Nanobody mutations against a Dysgonomonas cupin

The target is a cupin domain-containing protein from Dysgonomonas, possibly a single domain of it.

Target sequence: MDKISSKPFFISNQEPVYTIDKGVTRQFIGYTNDLMTVKVMFEKGAIGYLHKHVHTQSAYIAAGKFEVMINGETKVLIAGDGFLAESNIEHGVVCLESGIIIDTFTPIRKDFYETIKE

Starting nanobody, numbered sequentially along the chain: QVQLVESGGGLVQPGRSLRLSCAASGYDISTSAMAWYRQAPGKQRELVASIFFEGETDYADSVKGRFTISRDNGKNTVYLQMNSLKPEDTAVYYCNVILGGYWGQGTQVTVSS

Structure prediction before any mutation:
């Protein structure tokens, strides 16, 4: 019954930046119980290790260049490109040029939500 | 199950060469970036060389011009050719599937007169 909802607007220079891993940081763009969108910033050489989750993930490459593996198939993606990781499909990224991936998940990534400290 | 088995290490004199091999099973090395790391006693593990999906390579400054990473997709094997070896190259060398975080057990390289 707990309803989760972020603010309606994301002002990037005003929102907290969270460190996720070496060379990987995240900002929360918006979320409800039904979905979450995050902005993930990668330094060159940073790794989004292969993983899977029940959430469907739609990703947009806003900047940079990435080697992206989805279910054993690899493509090099640049700004304007994107990928879909359906529920429990293994995926990962290697950052080839510093960049930004916009990730949307359905349902909400509760594990990410629990990292919010404000 | 992913396995990486490194071989080809040994004791060599400075200035000599070694070729390391990393045989993979349970993972297709042609599908993503592969790397060699090394760790000297009392030091952090450091990246030595990477080979990416499209064949580009990258090297630590300390090994540029002396070491060459390559792979043979038909044998599912990654190589590290190490020329002009120096005592500071002494370390355990590890093969790594970058995206998977999978590691071999390592092979010892000792460069000593």
């Amino acid at each position: 019954m707990d309803k989760i909802s972020s603010k309606p607007f994301f002002i990037s220079n005003q929102e907290p930046v969270y460190t996720i891993d070496k060379g990987v940081t995240r900002q929360f763009i918006g979320y409800t119980n039904d979905l979450m969108t995050v902005k993930v910033m990668f330094e060159k050489g940073a790794i989004g290790y292969l993983h899977k989750h029940v959430h469907t993930q739609s990703a947009y490459i806003a900047a940079g260049k990435f080697e992206v593996m989805i279910n054993g198939e690899t493509k090099v993606l640049i700004a304007g490109d994107g990928f879909l990781a359906e529920s429990n499909i293994e995926h990962g990224v290697v950052c080839l040029e510093s960049g930004i991936i916009i990730d949307t998940f359905t349902p909400i990534r509760k594990d990410f939500y629990e990292t919010i400290k404000e | 199950q992913v396995q990486l088995v490194e071989s080809g290490g040994g004791l060599v004199q400075p200035g000599r060469s070694l070729r390391l091999s990393c045989a993979a099973s349970g993972y297709d090395i042609s599908t993503s970036a592969m790397a060699w790391y090394r760790q000297a006693p009392g030091k952090q593990r450091e990246l030595v060389a990477s080979i990416f999906f499209e064949g580009e390579t990258d090297y630590a400054d300390s090994v540029k011009g002396r070491f060459t990473i390559s792979r043979d997709n038909g044998k599912n094997t990654v190589y590290l050719q190490m020329n002009s070896l120096k005592p500071e190259d002494t370390a355990v060398y590890y093969c790594n599937v970058i995206l998977g975080g999978y590691w071999g057990q390592g092979t010892q390289v000792t460069v000593s007169s």

All structures and binding effects described here are computed, and none has been measured.

What does D28T do to the starting nanobody?

Result: The mutation is computed to be unfavorable, and the starting design remains the incumbent, the best so far. D28, in the nanobody's CDR1 loop, has no stable contact with the target, yet with threonine there the complex cannot be modelled with confidence. The contacts do not explain why.

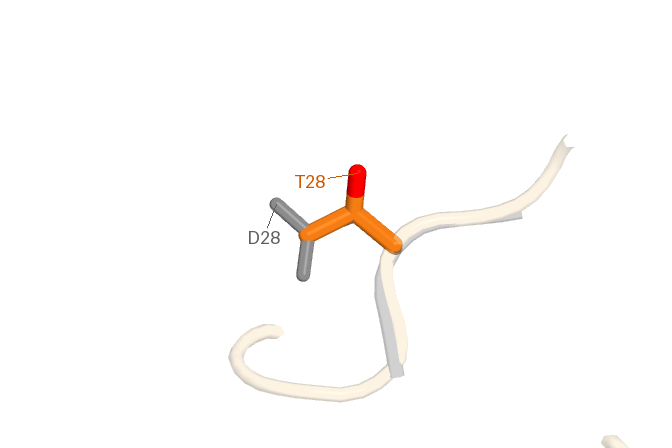
D28T laid onto the incumbent's pose, old side chain gray and new orange, with no target residue (blue in these close-ups) near enough to draw. In every panel, a dashed line is a polar contact in that particular model; the text counts only contacts that most of the models share.

How does A33V/E54D/L99R fare?

Result: A large predicted loss, with no reliable pose. In the incumbent, the backbone of A33 in CDR1 hydrogen-bonds to target E67, and E54 in CDR2 rests against target V76. L99 in CDR3 forms a backbone-to-backbone hydrogen bond with target L50 and nestles among target L50, M69, G92, V93 and V94. A charged arginine plausibly suits that nonpolar patch poorly, though any of the three mutations could contribute.

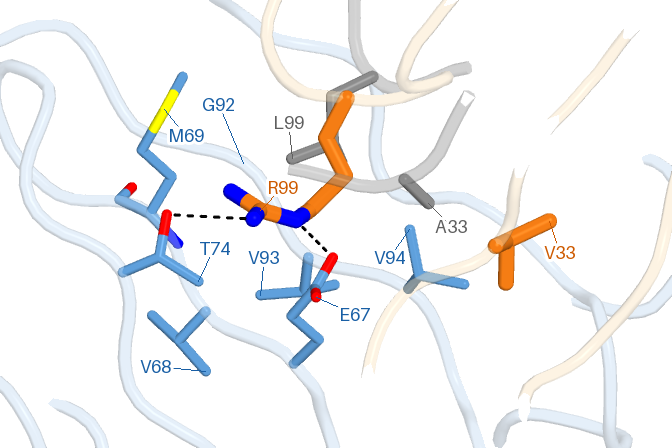
L99R and A33V with target E67, M69, T74 and G92 to V94.

What happens with F53R/E54D/L99V?

Result: This mutant is computed to be strongly unfavorable, and its placement is uncertain. The incumbent's F53, in CDR2, lies against target E67 and T74 and hydrogen-bonds to E67 through its backbone. Arginine removes that flat ring, while aspartate and valine shorten the side chains at 54 and 99. Lost packing is a reasonable inference, but it cannot be assigned to one site.

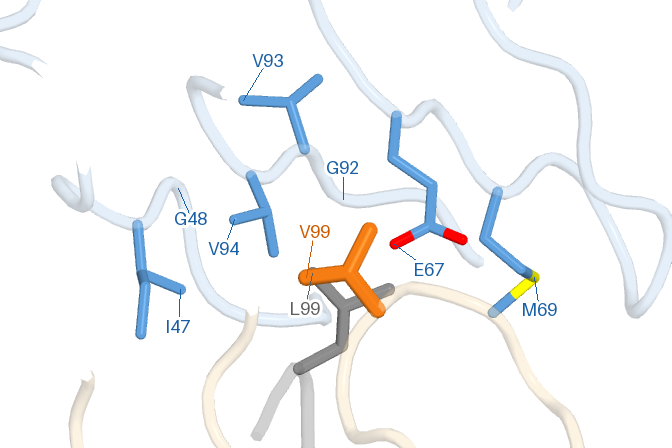
L99V with target I47, G48, E67, M69 and G92 to V94.

What is the effect of G101P?

Result: The predicted loss is large. G101 in CDR3 only grazes target Y49, and the proline mutant has no dependable pose. Proline restricts the backbone far more than glycine does, which may matter in this sequence, but so slight an original contact does not account for the result.

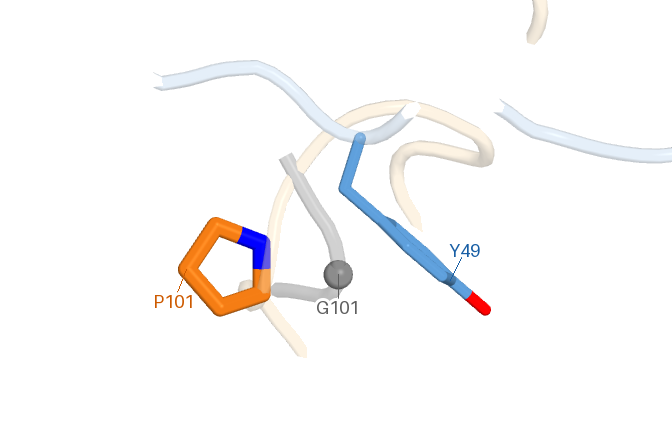
G101P laid onto the incumbent's pose beside target Y49.

How does I98M compare with the incumbent?

Result: It is computed to be about neutral, so the incumbent stays. I98 in CDR3 leans on target I47; methionine keeps that contact and also reaches target V94. Either nonpolar side chain seems to serve, and the added contact brings no evident benefit.

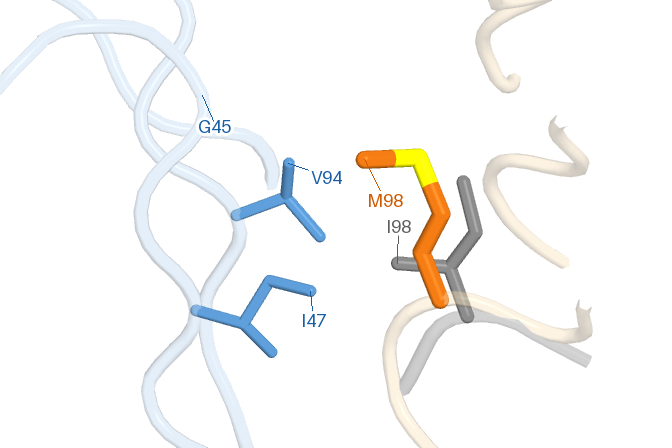
I98M with target G45, I47 and V94.

What comes of S32R/F53N/L99G?

Result: A large loss is predicted, and no trustworthy pose emerges. S32 in CDR1, which only brushes target E67, M69 and T74, becomes a bulky arginine. Meanwhile the nanobody gives up the F53 ring and the whole L99 side chain. Crowding at one site and lost packing at two others are all possible causes.

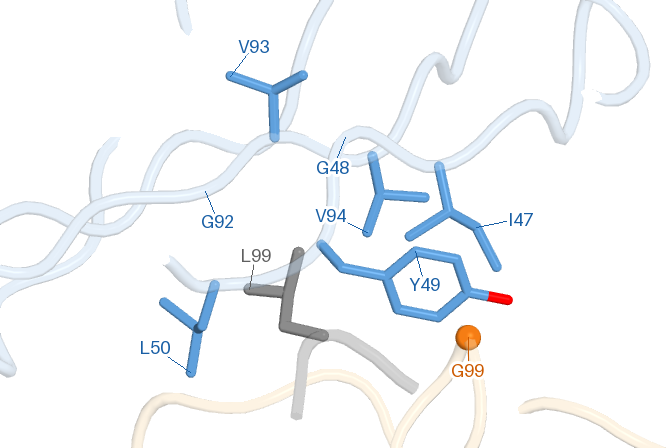
L99G laid onto the incumbent's pose, with target I47 to L50 and G92 to V94.

What does T31K change?

Result: Predicted binding is essentially unchanged, and the mutation is not kept. T31 in CDR1 hydrogen-bonds to target T74 through its backbone, and K31 does the same. Since the bond does not use the side chain, it makes sense that a quite different residue can maintain it.

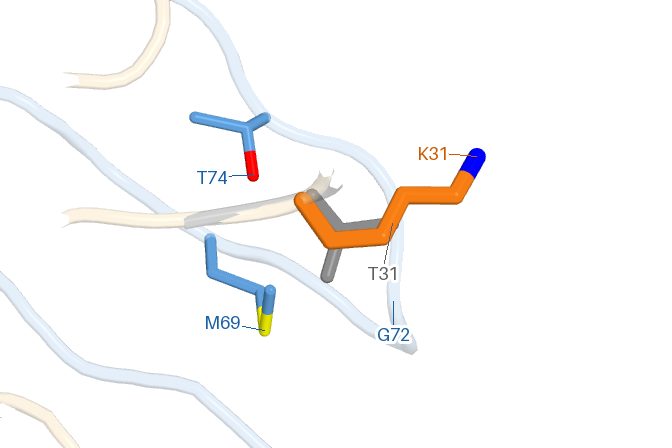
T31K with target M69, G72 and T74.

How does S32L fare?

Result: It is computed to be unfavorable. Serine's light contacts with target E67, M69 and T74 give way to an unresolved binding arrangement. Position 32 sits between two nanobody residues whose backbones bond to the target, so leucine may be too bulky for that close approach.

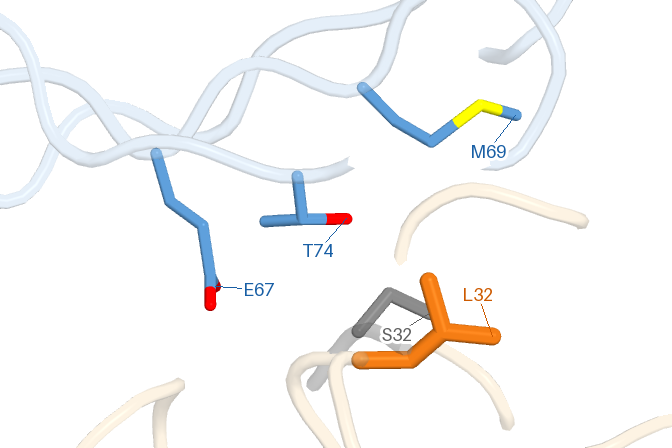
S32L with target E67, M69 and T74.

What follows from L99F/G101W?

Result: The pair gives a large predicted loss and cannot be placed reliably. Both mutations put aromatic rings into CDR3, one where leucine fits against target L50, M69 and G92 to V94, the other where glycine skims target Y49. Either could overcrowd the loop.

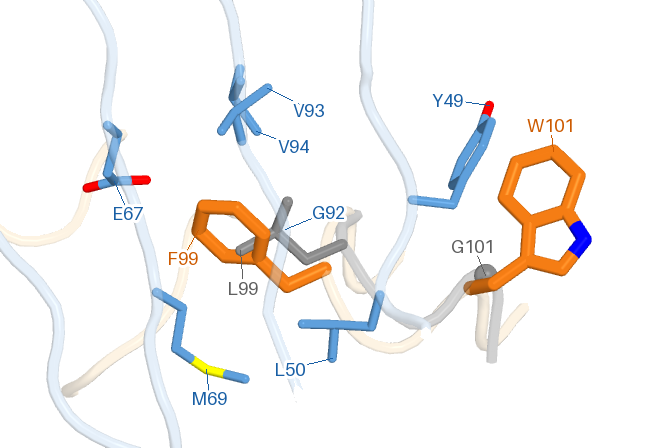
L99F and G101W with target Y49, L50, E67, M69 and G92 to V94.

What does L99Y do by itself?

Result: The mutation is computed to be highly unfavorable. With no credible pose, neither leucine's packing nor its backbone bond to target L50 can be confirmed for tyrosine. Here the effect belongs to position 99 alone. The nonpolar patch probably suits leucine's compact, branched shape better than a long, rigid ring tipped with a hydroxyl.

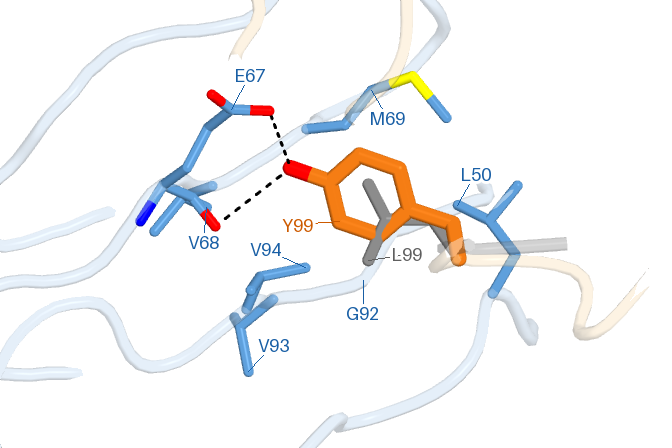
L99Y with target L50, E67 to M69 and G92 to V94.

How does Y27K/F52R/L99M compare?

Result: Another large predicted loss, again without a settled pose. In the incumbent, Y27 in CDR1 has a glancing contact with target M69, and F52 in CDR2 lies against target L96. Both rings become positively charged side chains that match these nonpolar partners poorly. Methionine keeps position 99 hydrophobic, but its own effect cannot be separated from theirs.

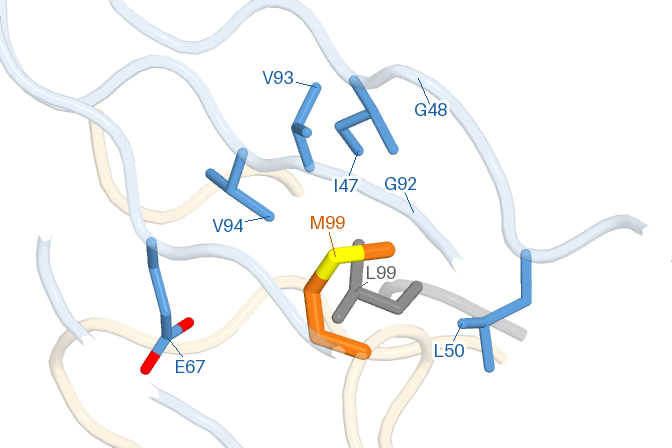
L99M with target I47, G48, L50, E67 and G92 to V94.

What is the outcome of A33N/F53M/E56W?

Result: The combination is computed to be unfavorable, and its pose is in doubt. It alters both nanobody residues whose backbones bond to target E67, enlarging A33 and removing the ring of F53. It also puts tryptophan at CDR2 position 56, where glutamate just reaches target K65. Disturbance around target E67 is one possible explanation.

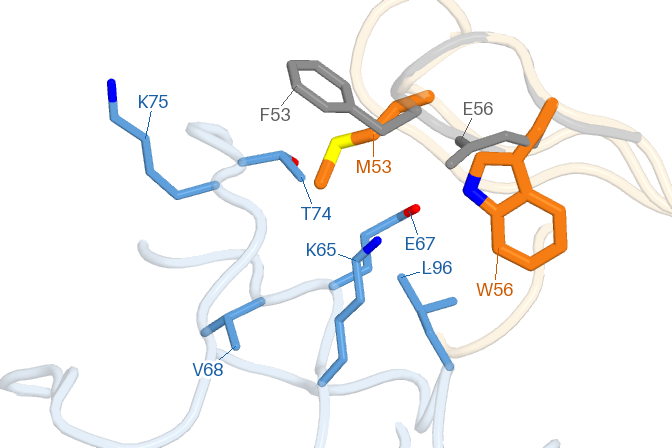
E56W and F53M laid onto the incumbent's pose, with target K65, E67, V68, T74, K75 and L96.

What does F53L do alone?

Result: It brings a large predicted loss. Phenylalanine covers target E67 and T74, whereas the leucine mutant finds no convincing pose. Hydrophobicity alone is evidently insufficient here. The broad ring may be needed both for packing and for holding the backbone in reach of target E67, which would also fit the losses in mutants carrying arginine, asparagine or methionine there.

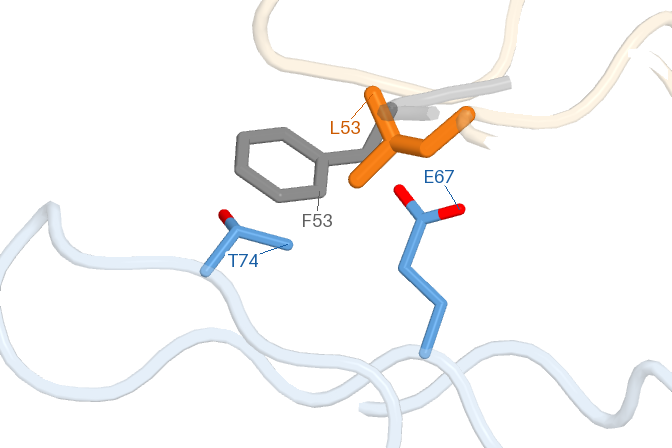
F53L with target E67 and T74.

How does S32T/A33G/L99F fare?

Result: A loss is predicted, with the nanobody's position left uncertain. Threonine adds bulk near target E67, M69 and T74, glycine may loosen the backbone that bonds to target E67, and phenylalanine enlarges the side chain facing target G92 to V94. Their effects cannot be told apart, and the starting design is still the incumbent.

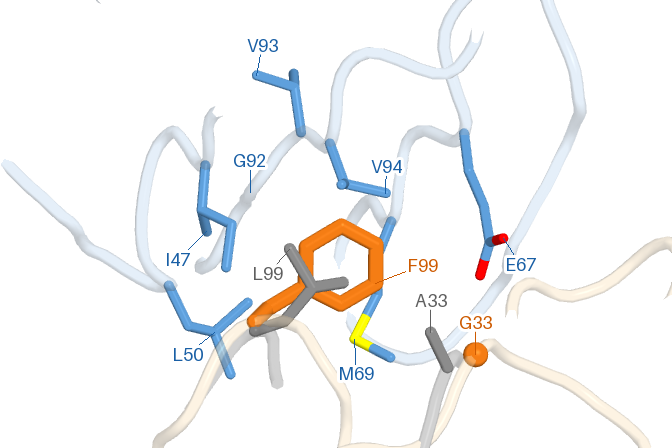
L99F and A33G with target I47, L50, E67, M69 and G92 to V94.

What happens with E56D/I98M/G101P?

Result: This mutant is computed to be favorable and becomes the incumbent, carrying all three mutations forward. D56 loses glutamate's faint contact with target K65, and M98 keeps the contact with target I47. P101 now sits against target Y49, which glycine only grazed.

Proline rings often stack well on aromatic side chains. However, G101P alone was a large predicted loss and I98M alone was neutral, so the gain belongs to the combination. The contacts do not reveal why the context matters so much.

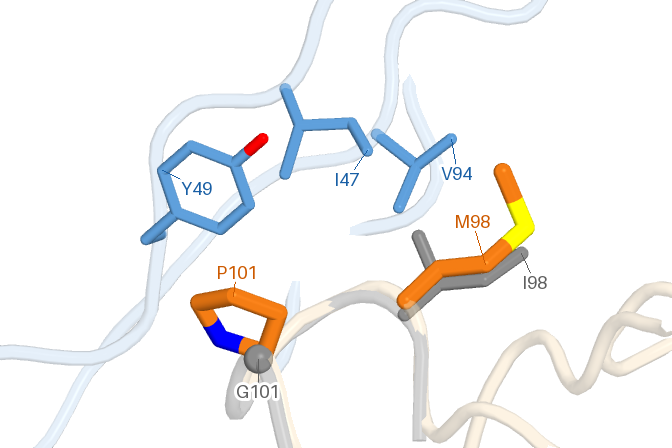
I98M and G101P with target I47, Y49 and V94.

What does D28T/P101G do to this incumbent?

Result: It is computed to be unfavorable, so D28 and P101 stay. Neither aspartate nor threonine at 28 makes a lasting target contact, while the return to glycine leaves only a light touch on target Y49. That fits a useful role for proline in this background, but D28T was already a predicted loss alone and could explain the decline.

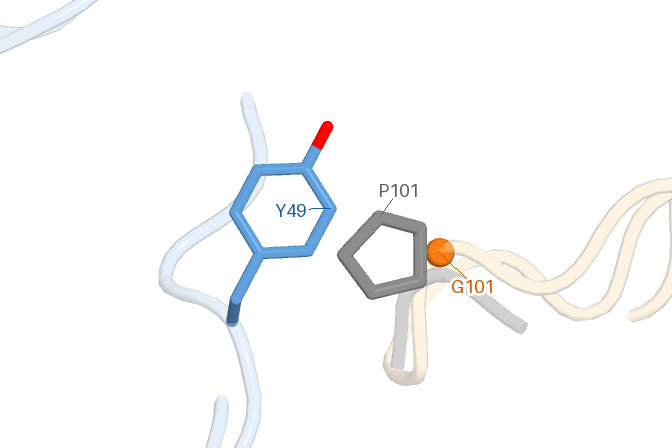
P101G beside target Y49.

What is the effect of G100R?

Result: A predicted gain, and the mutant takes over as incumbent. G100 in CDR3 made only marginal contact with target Y49 and L50. Arginine lies along target L50 and forms a salt bridge with target E90. As the only mutation, it earns the credit, probably because its hydrocarbon stem suits the leucine while its positive tip pairs with the glutamate.

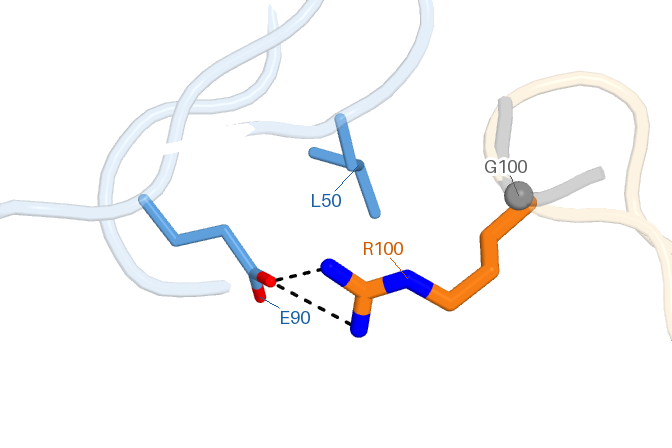
G100R with target L50 and E90.

How does I29V/E54A compare?

Result: The pair is computed to be favorable, and both mutations enter the incumbent. Position 29 in CDR1 has no persistent target contact as isoleucine or valine. At 54, alanine only brushes target V76, against which glutamate had packed. Removing a charge from beside a nonpolar residue may help, as might a subtle adjustment within CDR1, but neither mutation is tested alone.

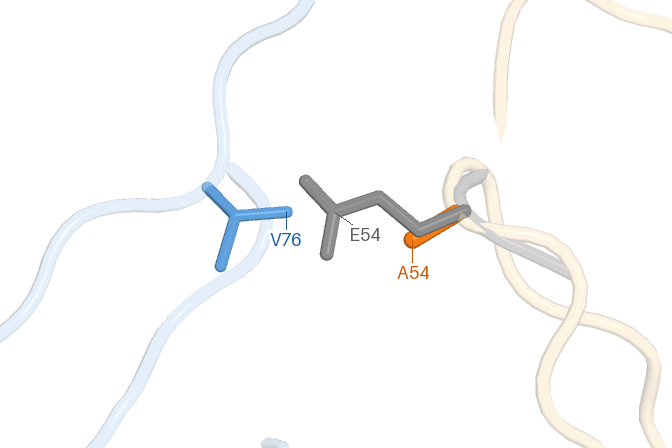
E54A beside target V76.

What comes of A54I?

Result: The mutation gives a predicted loss, so alanine stays. Isoleucine restores packing against target V76, yet that apparently good hydrophobic match does not pay off. The contacts leave the loss unexplained, although a bulky, branched side chain might strain CDR2.

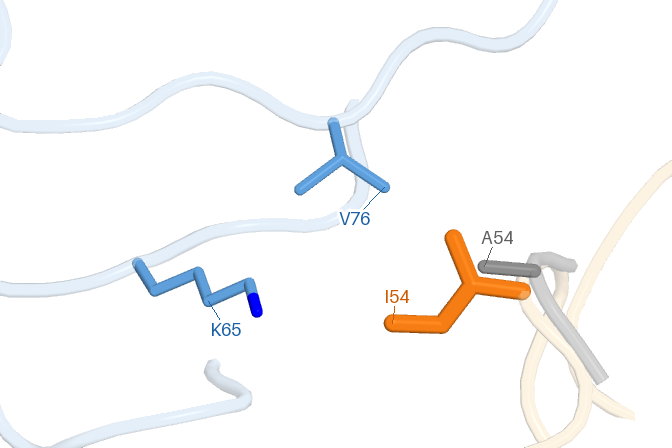
A54I with target K65 and V76.

The best design overall is the starting nanobody with I29V/E54A/E56D/I98M/G100R/G101P. It shows a large predicted gain over the start, and its interface is modelled with confidence.

Final sequence: QVQLVESGGGLVQPGRSLRLSCAASGYDVSTSAMAWYRQAPGKQRELVASIFFAGDTDYADSVKGRFTISRDNGKNTVYLQMNSLKPEDTAVYYCNVMLRPYWGQGTQVTVSS

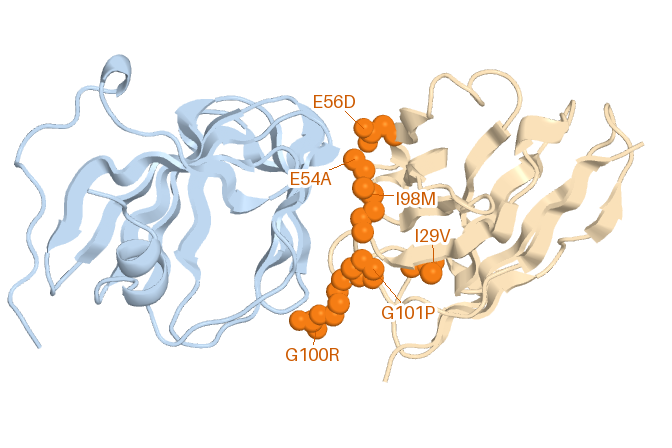
The final complex, target pale blue and nanobody pale orange, with side chains that differ from the start as orange spheres.

What, then, does this target want from a binder?

The predictions favor leucine at nanobody position 99, set among target L50, M69 and G92 to V94 with its backbone bonded to L50, and phenylalanine at 53, covering target E67 and T74. Every mutant that replaces either is a predicted loss, though only L99Y and F53L are tested singly. Backbone hydrogen bonds from nanobody positions 31, 33 and 53 to target T74 and E67 persist in the final design, where F52 meets target V94 and L96.

Around this core, the predictions favor arginine at 100 to reach target L50 and E90, and a nonpolar isoleucine or methionine at 98 against target I47. Proline at 101, against target Y49, is supported only in the company of D56 and M98. Position 31 accepts threonine or lysine, while small side chains look preferable at 32 and 54, and the best design retains A33.

The computed results argue against bulk at 32, isoleucine at 54, an aromatic ring at 99, loss of the ring at 53, and threonine in place of D28, even though that residue makes no stable contact with the target.